# Reading a minibinder interface on an alphaproteobacterial heat-shock protein

The binder covers a patch of strands and loops on a heat-shock protein from Alphaproteobacteria. The strands present valines, a threonine and arginines, and the loops add leucines, more arginines and a proline-rich stretch. The binder itself is a helical miniprotein of 66 residues.

Target sequence: MAEAEDRDWQRLDKWLWCARVAKTRADCARLIEAGRLRLNRQPVEKAHARLRPGDVITLALGGPNGVLKVWRILALAERRGPAPEARSLYEDLSAPPSAPPRDPAGD

Starting design: NRASRKLILEAIWEAVIDEGNKQNVLDYLASPENFEFITRIAEEQRDDPDGRRMKAFLEEVRRARQ

Computed backbone of the complex, before any changes:
């Protein structure tokens, strides 16, 4: 709350860090500056780009095992909280609709 | 939601045409579950240019993997 201003937007690098995209905010900024993200279909390279609820981001995460993620932003982040709180910040549009996360092969 | 599925086609196609992200799309599609998911969405959106382009791309990917 103290970091959430009266604005309807948040710096992209901070939001990504709060969403636990990477371990440090600097790593989040590097992902943005390396061209790994699109914001509302447009490439974004500025770590301070303004992110708003309702925006859609496309993420190319990781190297050879990289995964393409398409997220709709549900909320701006008040803080970097635990993983369940971070997951509440967005909806993952790229995940197939499937049974709950009980995977027989992994469990 | 169905509107969300249209957004997925748009986002994936934008990554396909971006040389830096195309390999990430191919890696995503290496998962059979993801491939089937995108195939189903492309079929549902066959009257949309994004759906038709994605279907053609998926066929190209399928052939290249043989």
């Amino acid at each position: 709350m103290a970091e959430a201003e009266d604005r309807d937007w948040q710096r992209l690098d901070k939001w990504l860090w709060c969403a636990r995209v990477a371990k440090t905010r600097a790593d989040c900024a590097r992902l943005i500056e390396a061209g790994r993200l699109r914001l509302n279909r447009q490439p974004v390279e500025k770590a301070h780009a303004r992110l708003r609820p309702g925006d859609v981001i496309t993420l190319a995460l990781g190297g050879p095992n990289g995964v393409l993620k398409v997220w709709r932003i549900l909320a701006l982040a008040e803080r970097r909280g635990p993983a369940p709180e971070a997951r509440s910040l967005y909806e993952d549009l790229s995940a197939p609709p499937s049974a709950p996360p009980r995977d027989p092969a992994g469990d | 939601n169905r509107a969300s599925r249209k957004l997925i086609l748009e986002a994936i196609w934008e990554a396909v045409i971006d040389e830096g992200n195309k390999q990430n799309v191919l890696d995503y599609l290496a998962s059979p579950e993801n491939f089937e998911f995108i195939t189903r969405i492309a079929e549902e959106q066959r009257d949309d240019p994004d759906g038709r382009r994605m279907k053609a791309f998926l066929e190209e990917v399928r052939r290249a993997r043989q």

Every verdict on binding comes from a predicted interface, so structures and outcomes alike are computed, not measured.

## I8F

Once I8F is introduced, the predicted interaction strengthens greatly. Ile8, on the binder's first helix, rests only on target Leu93, whereas phenylalanine also reaches Val70 and Ser94. The ring probably covers this largely nonpolar patch more completely. This mutant becomes the best design so far.

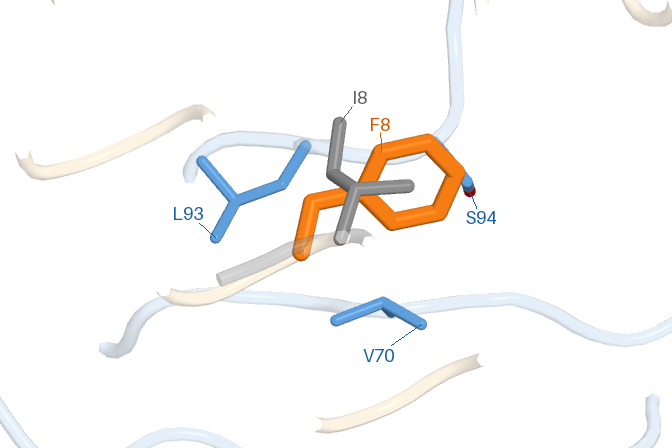
I8F beside target Val70, Leu93 and Ser94, with the old side chain gray, the new one orange and target residues blue. Dashes in these pictures mark polar contacts in a single prediction; the text goes by what most predictions agree on, which may be fewer bonds.

## F8Y

In the calculations, F8Y weakens binding severely. The mutant cannot be placed reliably on the target, so there are no new contacts to inspect. The added hydroxyl may lack room or a hydrogen-bond partner near target Val70 and Leu93. Phe8 stays.

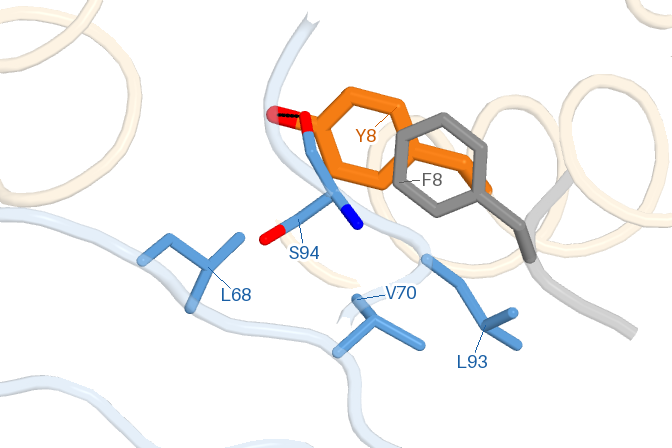
F8Y with target Leu68, Val70, Leu93 and Ser94.

## G20P

G20P is expected to make the binder less potent than the best design so far. The backbone of Gly20, in helix 2, hydrogen-bonds to target Arg36, while proline makes no lasting contact. Its ring may restrict the backbone geometry that this bond needs. Glycine is kept.

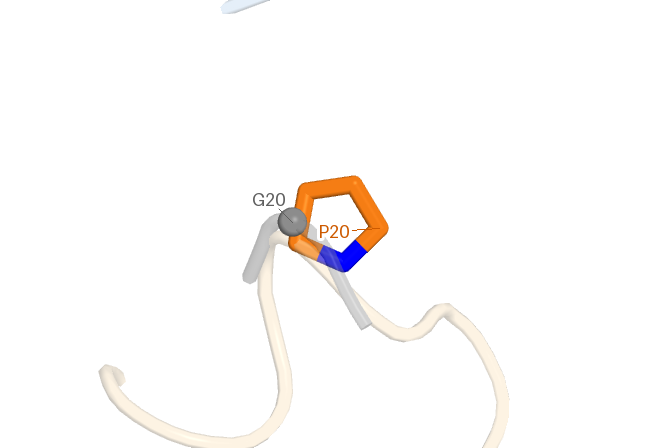
G20P, with no target residue near enough to be drawn.

## F37V

Engineered into the best design so far, F37V loosens predicted binding drastically. Phe37, on helix 3, lies along target Ser94, Ala95, Pro96 and Pro97; with valine, no convincing complex emerges. Aromatic rings stack well against prolines, and valine is presumably too short to span this stretch. Phe37 remains.

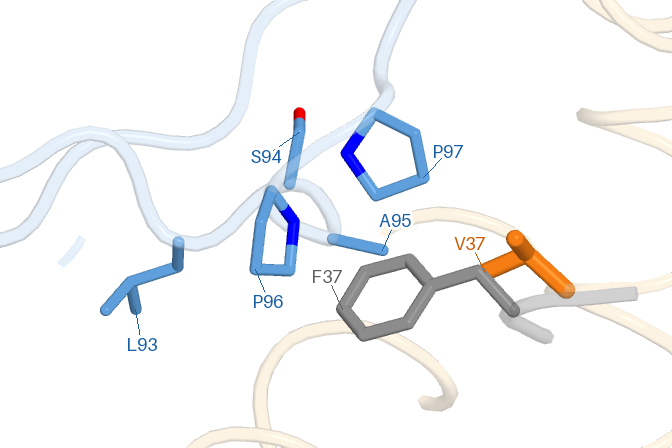
F37V beside the target segment from Leu93 to Pro97.

## A11L

If A11L is made, the binder is predicted to bind about equally well. Ala11, in helix 1, touches target Val70. Leucine meets Arg41 and Val56 instead, and binder Glu14 stops packing against target Arg38. It looks like an even trade, and alanine is retained.

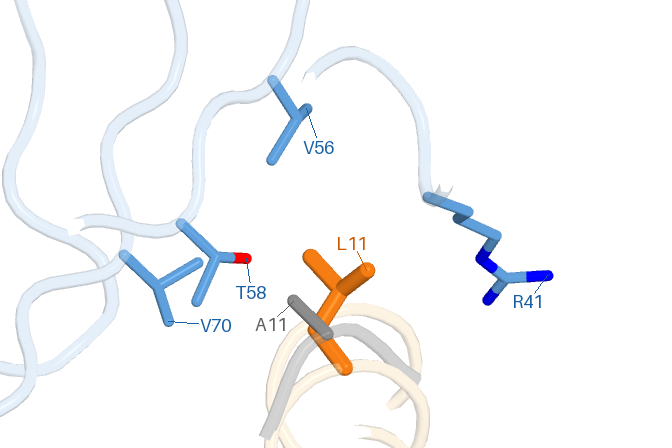
A11L with target Arg41, Val56, Thr58 and Val70.

## A11G

Once A11G is introduced, the modelled interaction weakens sharply, leaving no trustworthy binding mode. Glycine removes the methyl group that meets target Val70 and also tends to destabilize helices. Either could matter, and the mutation is dropped.

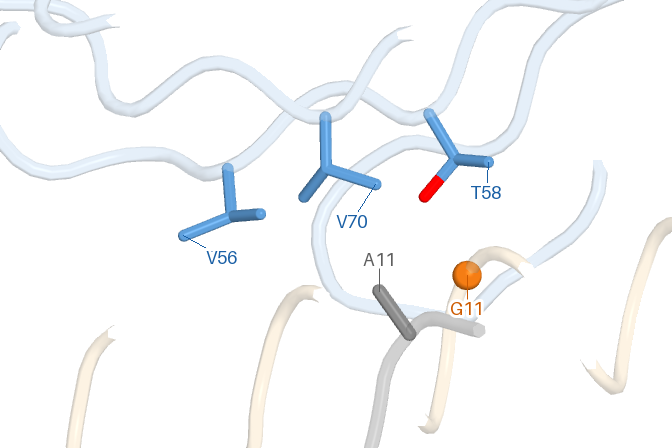
A11G with target Val56, Thr58 and Val70.

## F8S

The calculations predict that F8S weakens binding. Serine still touches target Leu93 and hydrogen-bonds to its backbone, but gives up the ring's contacts with Val70 and Ser94. The polar bond apparently does not repay the lost packing, so Phe8 stays.

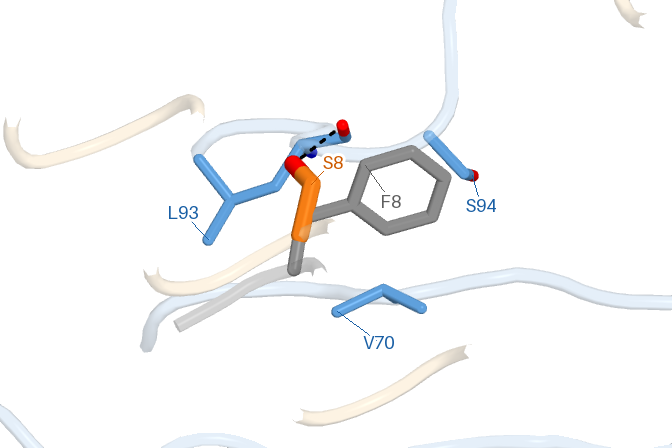
F8S with target Val70, Leu93 and Ser94.

## F8Y and A15R

Together, F8Y and A15R are expected to render the binder far less potent. Ala15, in helix 1, only grazes target Leu68, and the double mutant has no reliable placement. Since F8Y alone is already very damaging, we cannot judge the arginine separately. Neither is kept.

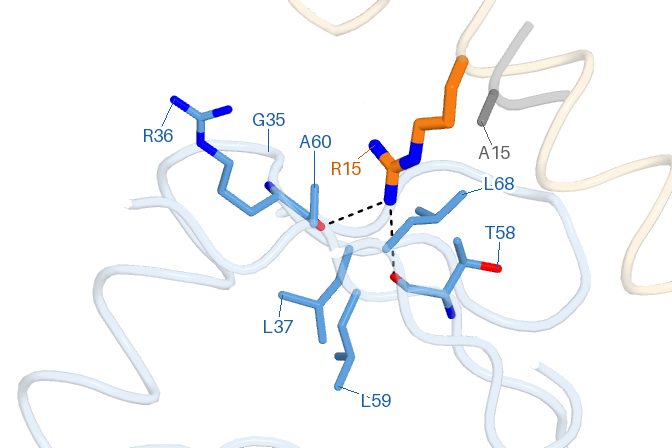
A15R with nearby target residues, including Arg36, Thr58, Ala60 and Leu68.

## F8V and N21Y

Built into the best design so far, F8V and N21Y tighten predicted binding greatly. Val8 retains only the contact with target Leu93. In helix 2, Asn21 merely brushes target Arg36 and Arg38, whereas tyrosine packs against both, reaches Thr58, Ala60 and Leu68, and hydrogen-bonds to the backbone of Gly35, Arg36 and Leu37. Binder Asn24 also gains a bond to the backbone of target Leu61.

The new contacts cluster around the tyrosine, but neither mutation is tested alone, so the gain belongs to the pair. Both are carried forward.

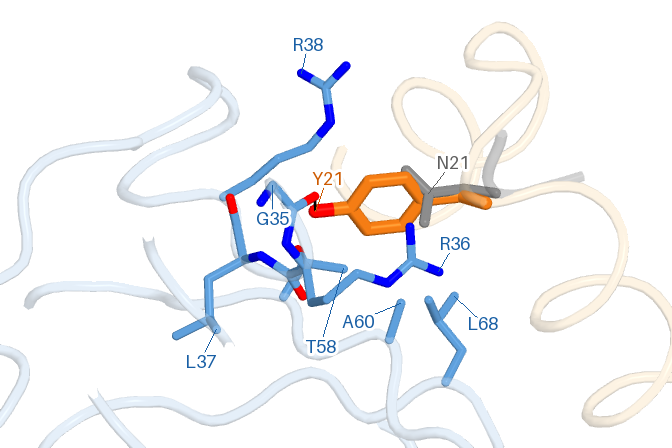
N21Y with target Gly35 to Arg38, Thr58, Ala60 and Leu68.

## E14D

If E14D is made, the binder is predicted to bind better. Glu14, in helix 1, forms salt bridges with target Arg38 and Arg41. The shorter aspartate still touches both but bridges only to Arg41. An acid suits this basic patch, though the contacts do not explain why the shorter one is preferred. Asp14 joins the best design so far.

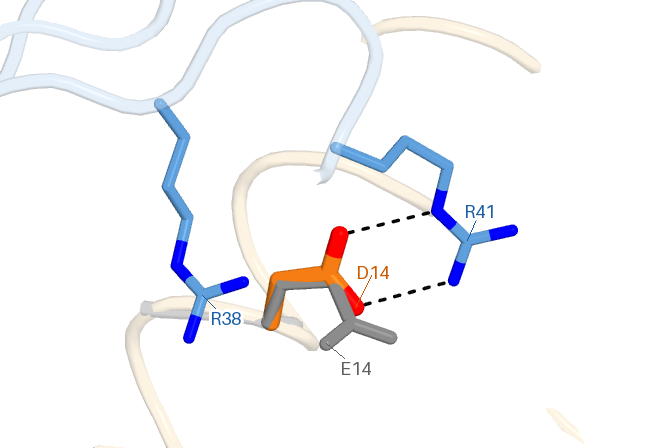
E14D with target Arg38 and Arg41.

## S4V and I12M

With S4V and I12M introduced into helix 1, the computed interaction persists essentially unaltered. Valine trades the serine's hydrogen bond to target Arg72 for packing on Leu93, while methionine meets target Leu68 as isoleucine does. The changes may be individually neutral or may cancel. Neither is adopted.

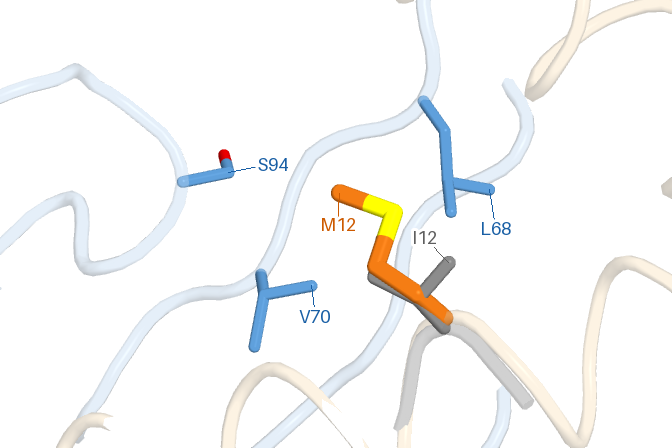
I12M with target Leu68, Val70 and Ser94.

## E33Q and N34Q

In the calculations, E33Q and N34Q leave binding about the same. Both sit on helix 3, where residue 33 skims target Pro96 and residue 34 leans on it, before and after. These modest polar swaps seem to offer the proline nothing new, and they are set aside.

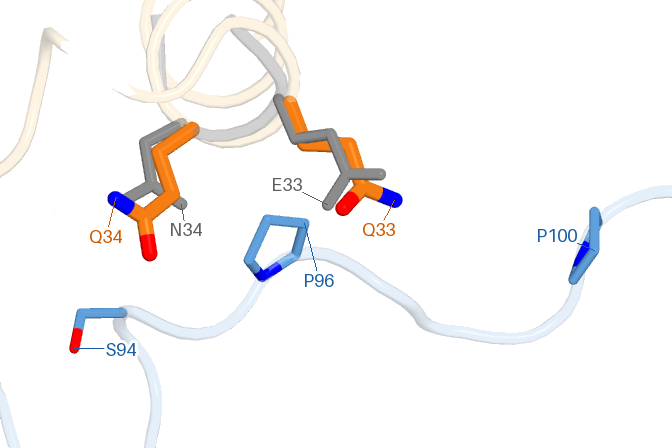
E33Q and N34Q with target Ser94, Pro96 and Pro100.

## L7Y

L7Y is expected to leave the binder less potent. Leu7, in helix 1, contacts target Leu93, while tyrosine meets Val56 instead. Farther away, binder Gly20 and Tyr21 lose their respective hydrogen bonds to target Arg36 and Leu37, suggesting that the larger ring shifts how the binder sits. Leucine stays.

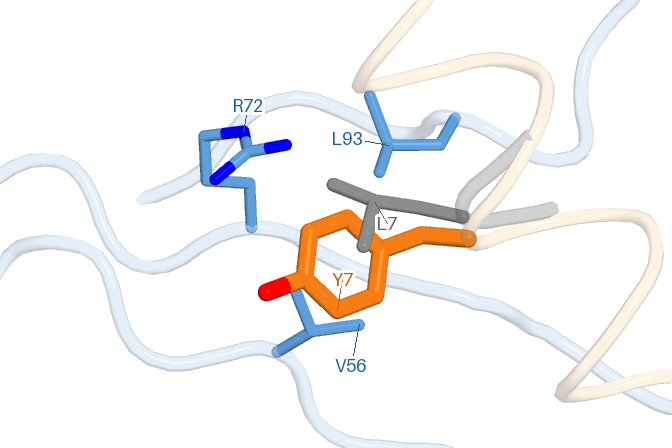
L7Y with target Val56, Arg72 and Leu93.

## Y21L

Engineered into the best design so far, Y21L roughly preserves predicted binding. Leucine still lies against target Arg36 and Arg38 but loses the Ala60 contact and the tyrosine's hydrogen bonds. Packing along the arginines may therefore matter more than those bonds. With no clear gain, Tyr21 is retained.

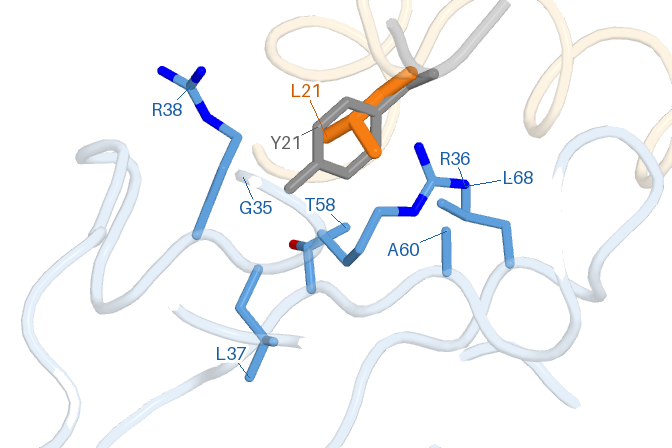
Y21L with target residues including Arg36, Arg38 and Ala60.

## I17K

If I17K is made, the binder is expected to bind about as well as before. Neither side chain at this helix 1 position engages the target consistently, which probably explains why a new charge is tolerated. The design keeps Ile17.

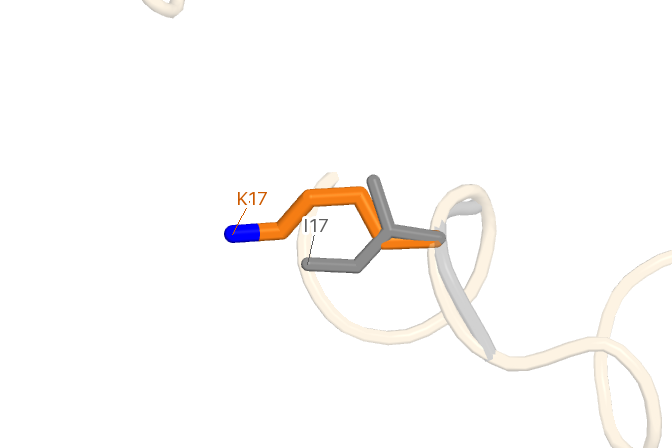
I17K, with no target residue within drawing distance.

## Y21R

Once Y21R is introduced, the predicted interaction weakens. Arginine keeps the bond to the backbone of target Gly35 but puts a positive charge beside target Arg36, which loses its hydrogen bonds to binder Gly20 and Asn24. Since neutral leucine is tolerated here, repulsion is a plausible cause. Tyrosine stays.

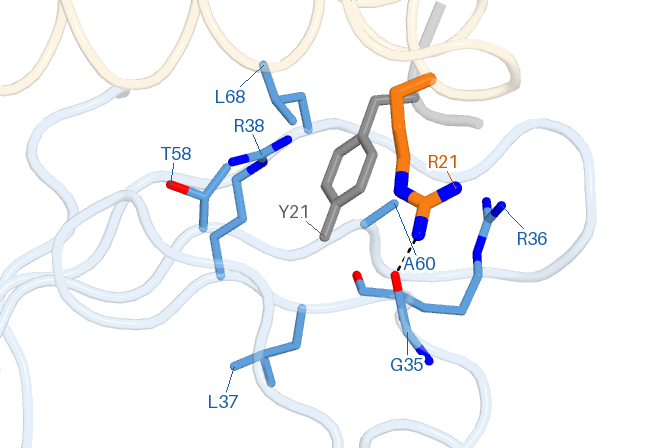
Y21R with target residues including Gly35, Arg36 and Arg38.

## I12F and D27N

The calculations predict that I12F and D27N together strengthen binding. Ile12 touches only target Leu68, and phenylalanine adds Val70 and Ser94. In helix 2, Asp27 has no persistent contact, whereas asparagine nestles against target Asn65, Gly66 and Val67 and hydrogen-bonds to the backbone of Pro64, Asn65 and Gly66.

An amide can donate to backbone carbonyls, which a carboxylate cannot, and the ring covers more nonpolar surface. Either or both could account for the gain, and both are carried forward.

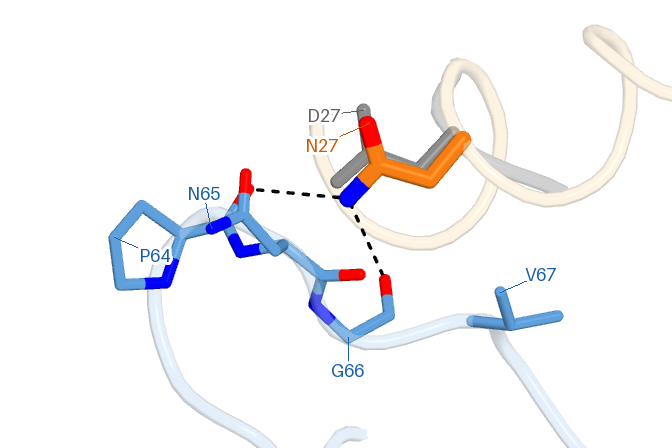
D27N beside target Pro64, Asn65, Gly66 and Val67.

## S4D and F12W

S4D with F12W is expected to render the binder far less potent than the best design so far. Asp4 replaces the hydrogen bond to target Arg72 with a salt bridge. Trp12 keeps target Leu68 but loses Val70 and Ser94, and binder Tyr21 loses its bonds to target Gly35 and Leu37. The indole may be too bulky, though a cost from the aspartate cannot be excluded. Neither is kept.

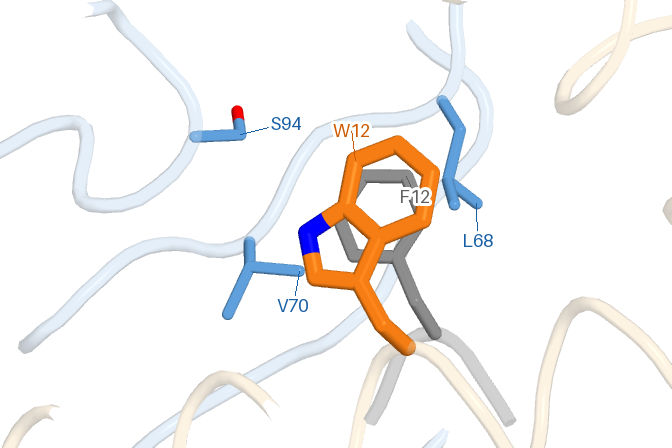
F12W with target Leu68, Val70 and Ser94.

## I8V, I12F, E14D, N21Y and D27N combined

The best design overall differs from the start by these five mutations. It is predicted to bind far better, through a confidently modelled interface.

Final design: NRASRKLVLEAFWDAVIDEGYKQNVLNYLASPENFEFITRIAEEQRDDPDGRRMKAFLEEVRRARQ

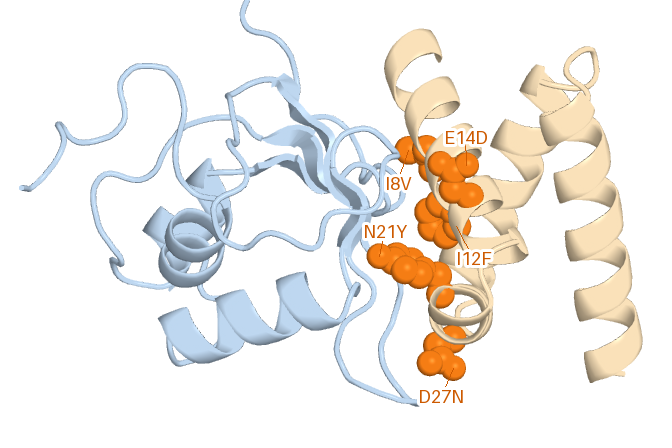
The whole final complex, with the target pale blue, the binder pale orange and side chains that differ from the start as orange spheres.

## What this target wants from a binder

The predictions favor nonpolar cover from helix 1 over target Leu68, Val70 and Leu93, supplied here by binder Val8, Ala11 and Phe12. Phenylalanine leads the single substitutions at position 8, although valine does well in company with Tyr21. On helix 3, they favor the broad ring of Phe37 against the target's prolines.

Around target Arg38 and Arg41, the favored design presents acids at binder positions 10, 14 and 18, with aspartate preferred at 14. Binder position 21 suits a sizeable neutral side chain, tyrosine or leucine. The amides of binder Asn24 and Asn27 bond to the target's loop backbone, though their separate worth is untested.

The predictions argue against tyrosine at binder positions 7 and 8, serine at 8, glycine at 11, proline at 20, arginine at 21, valine at 37, and the pairing of Asp4 with Trp12.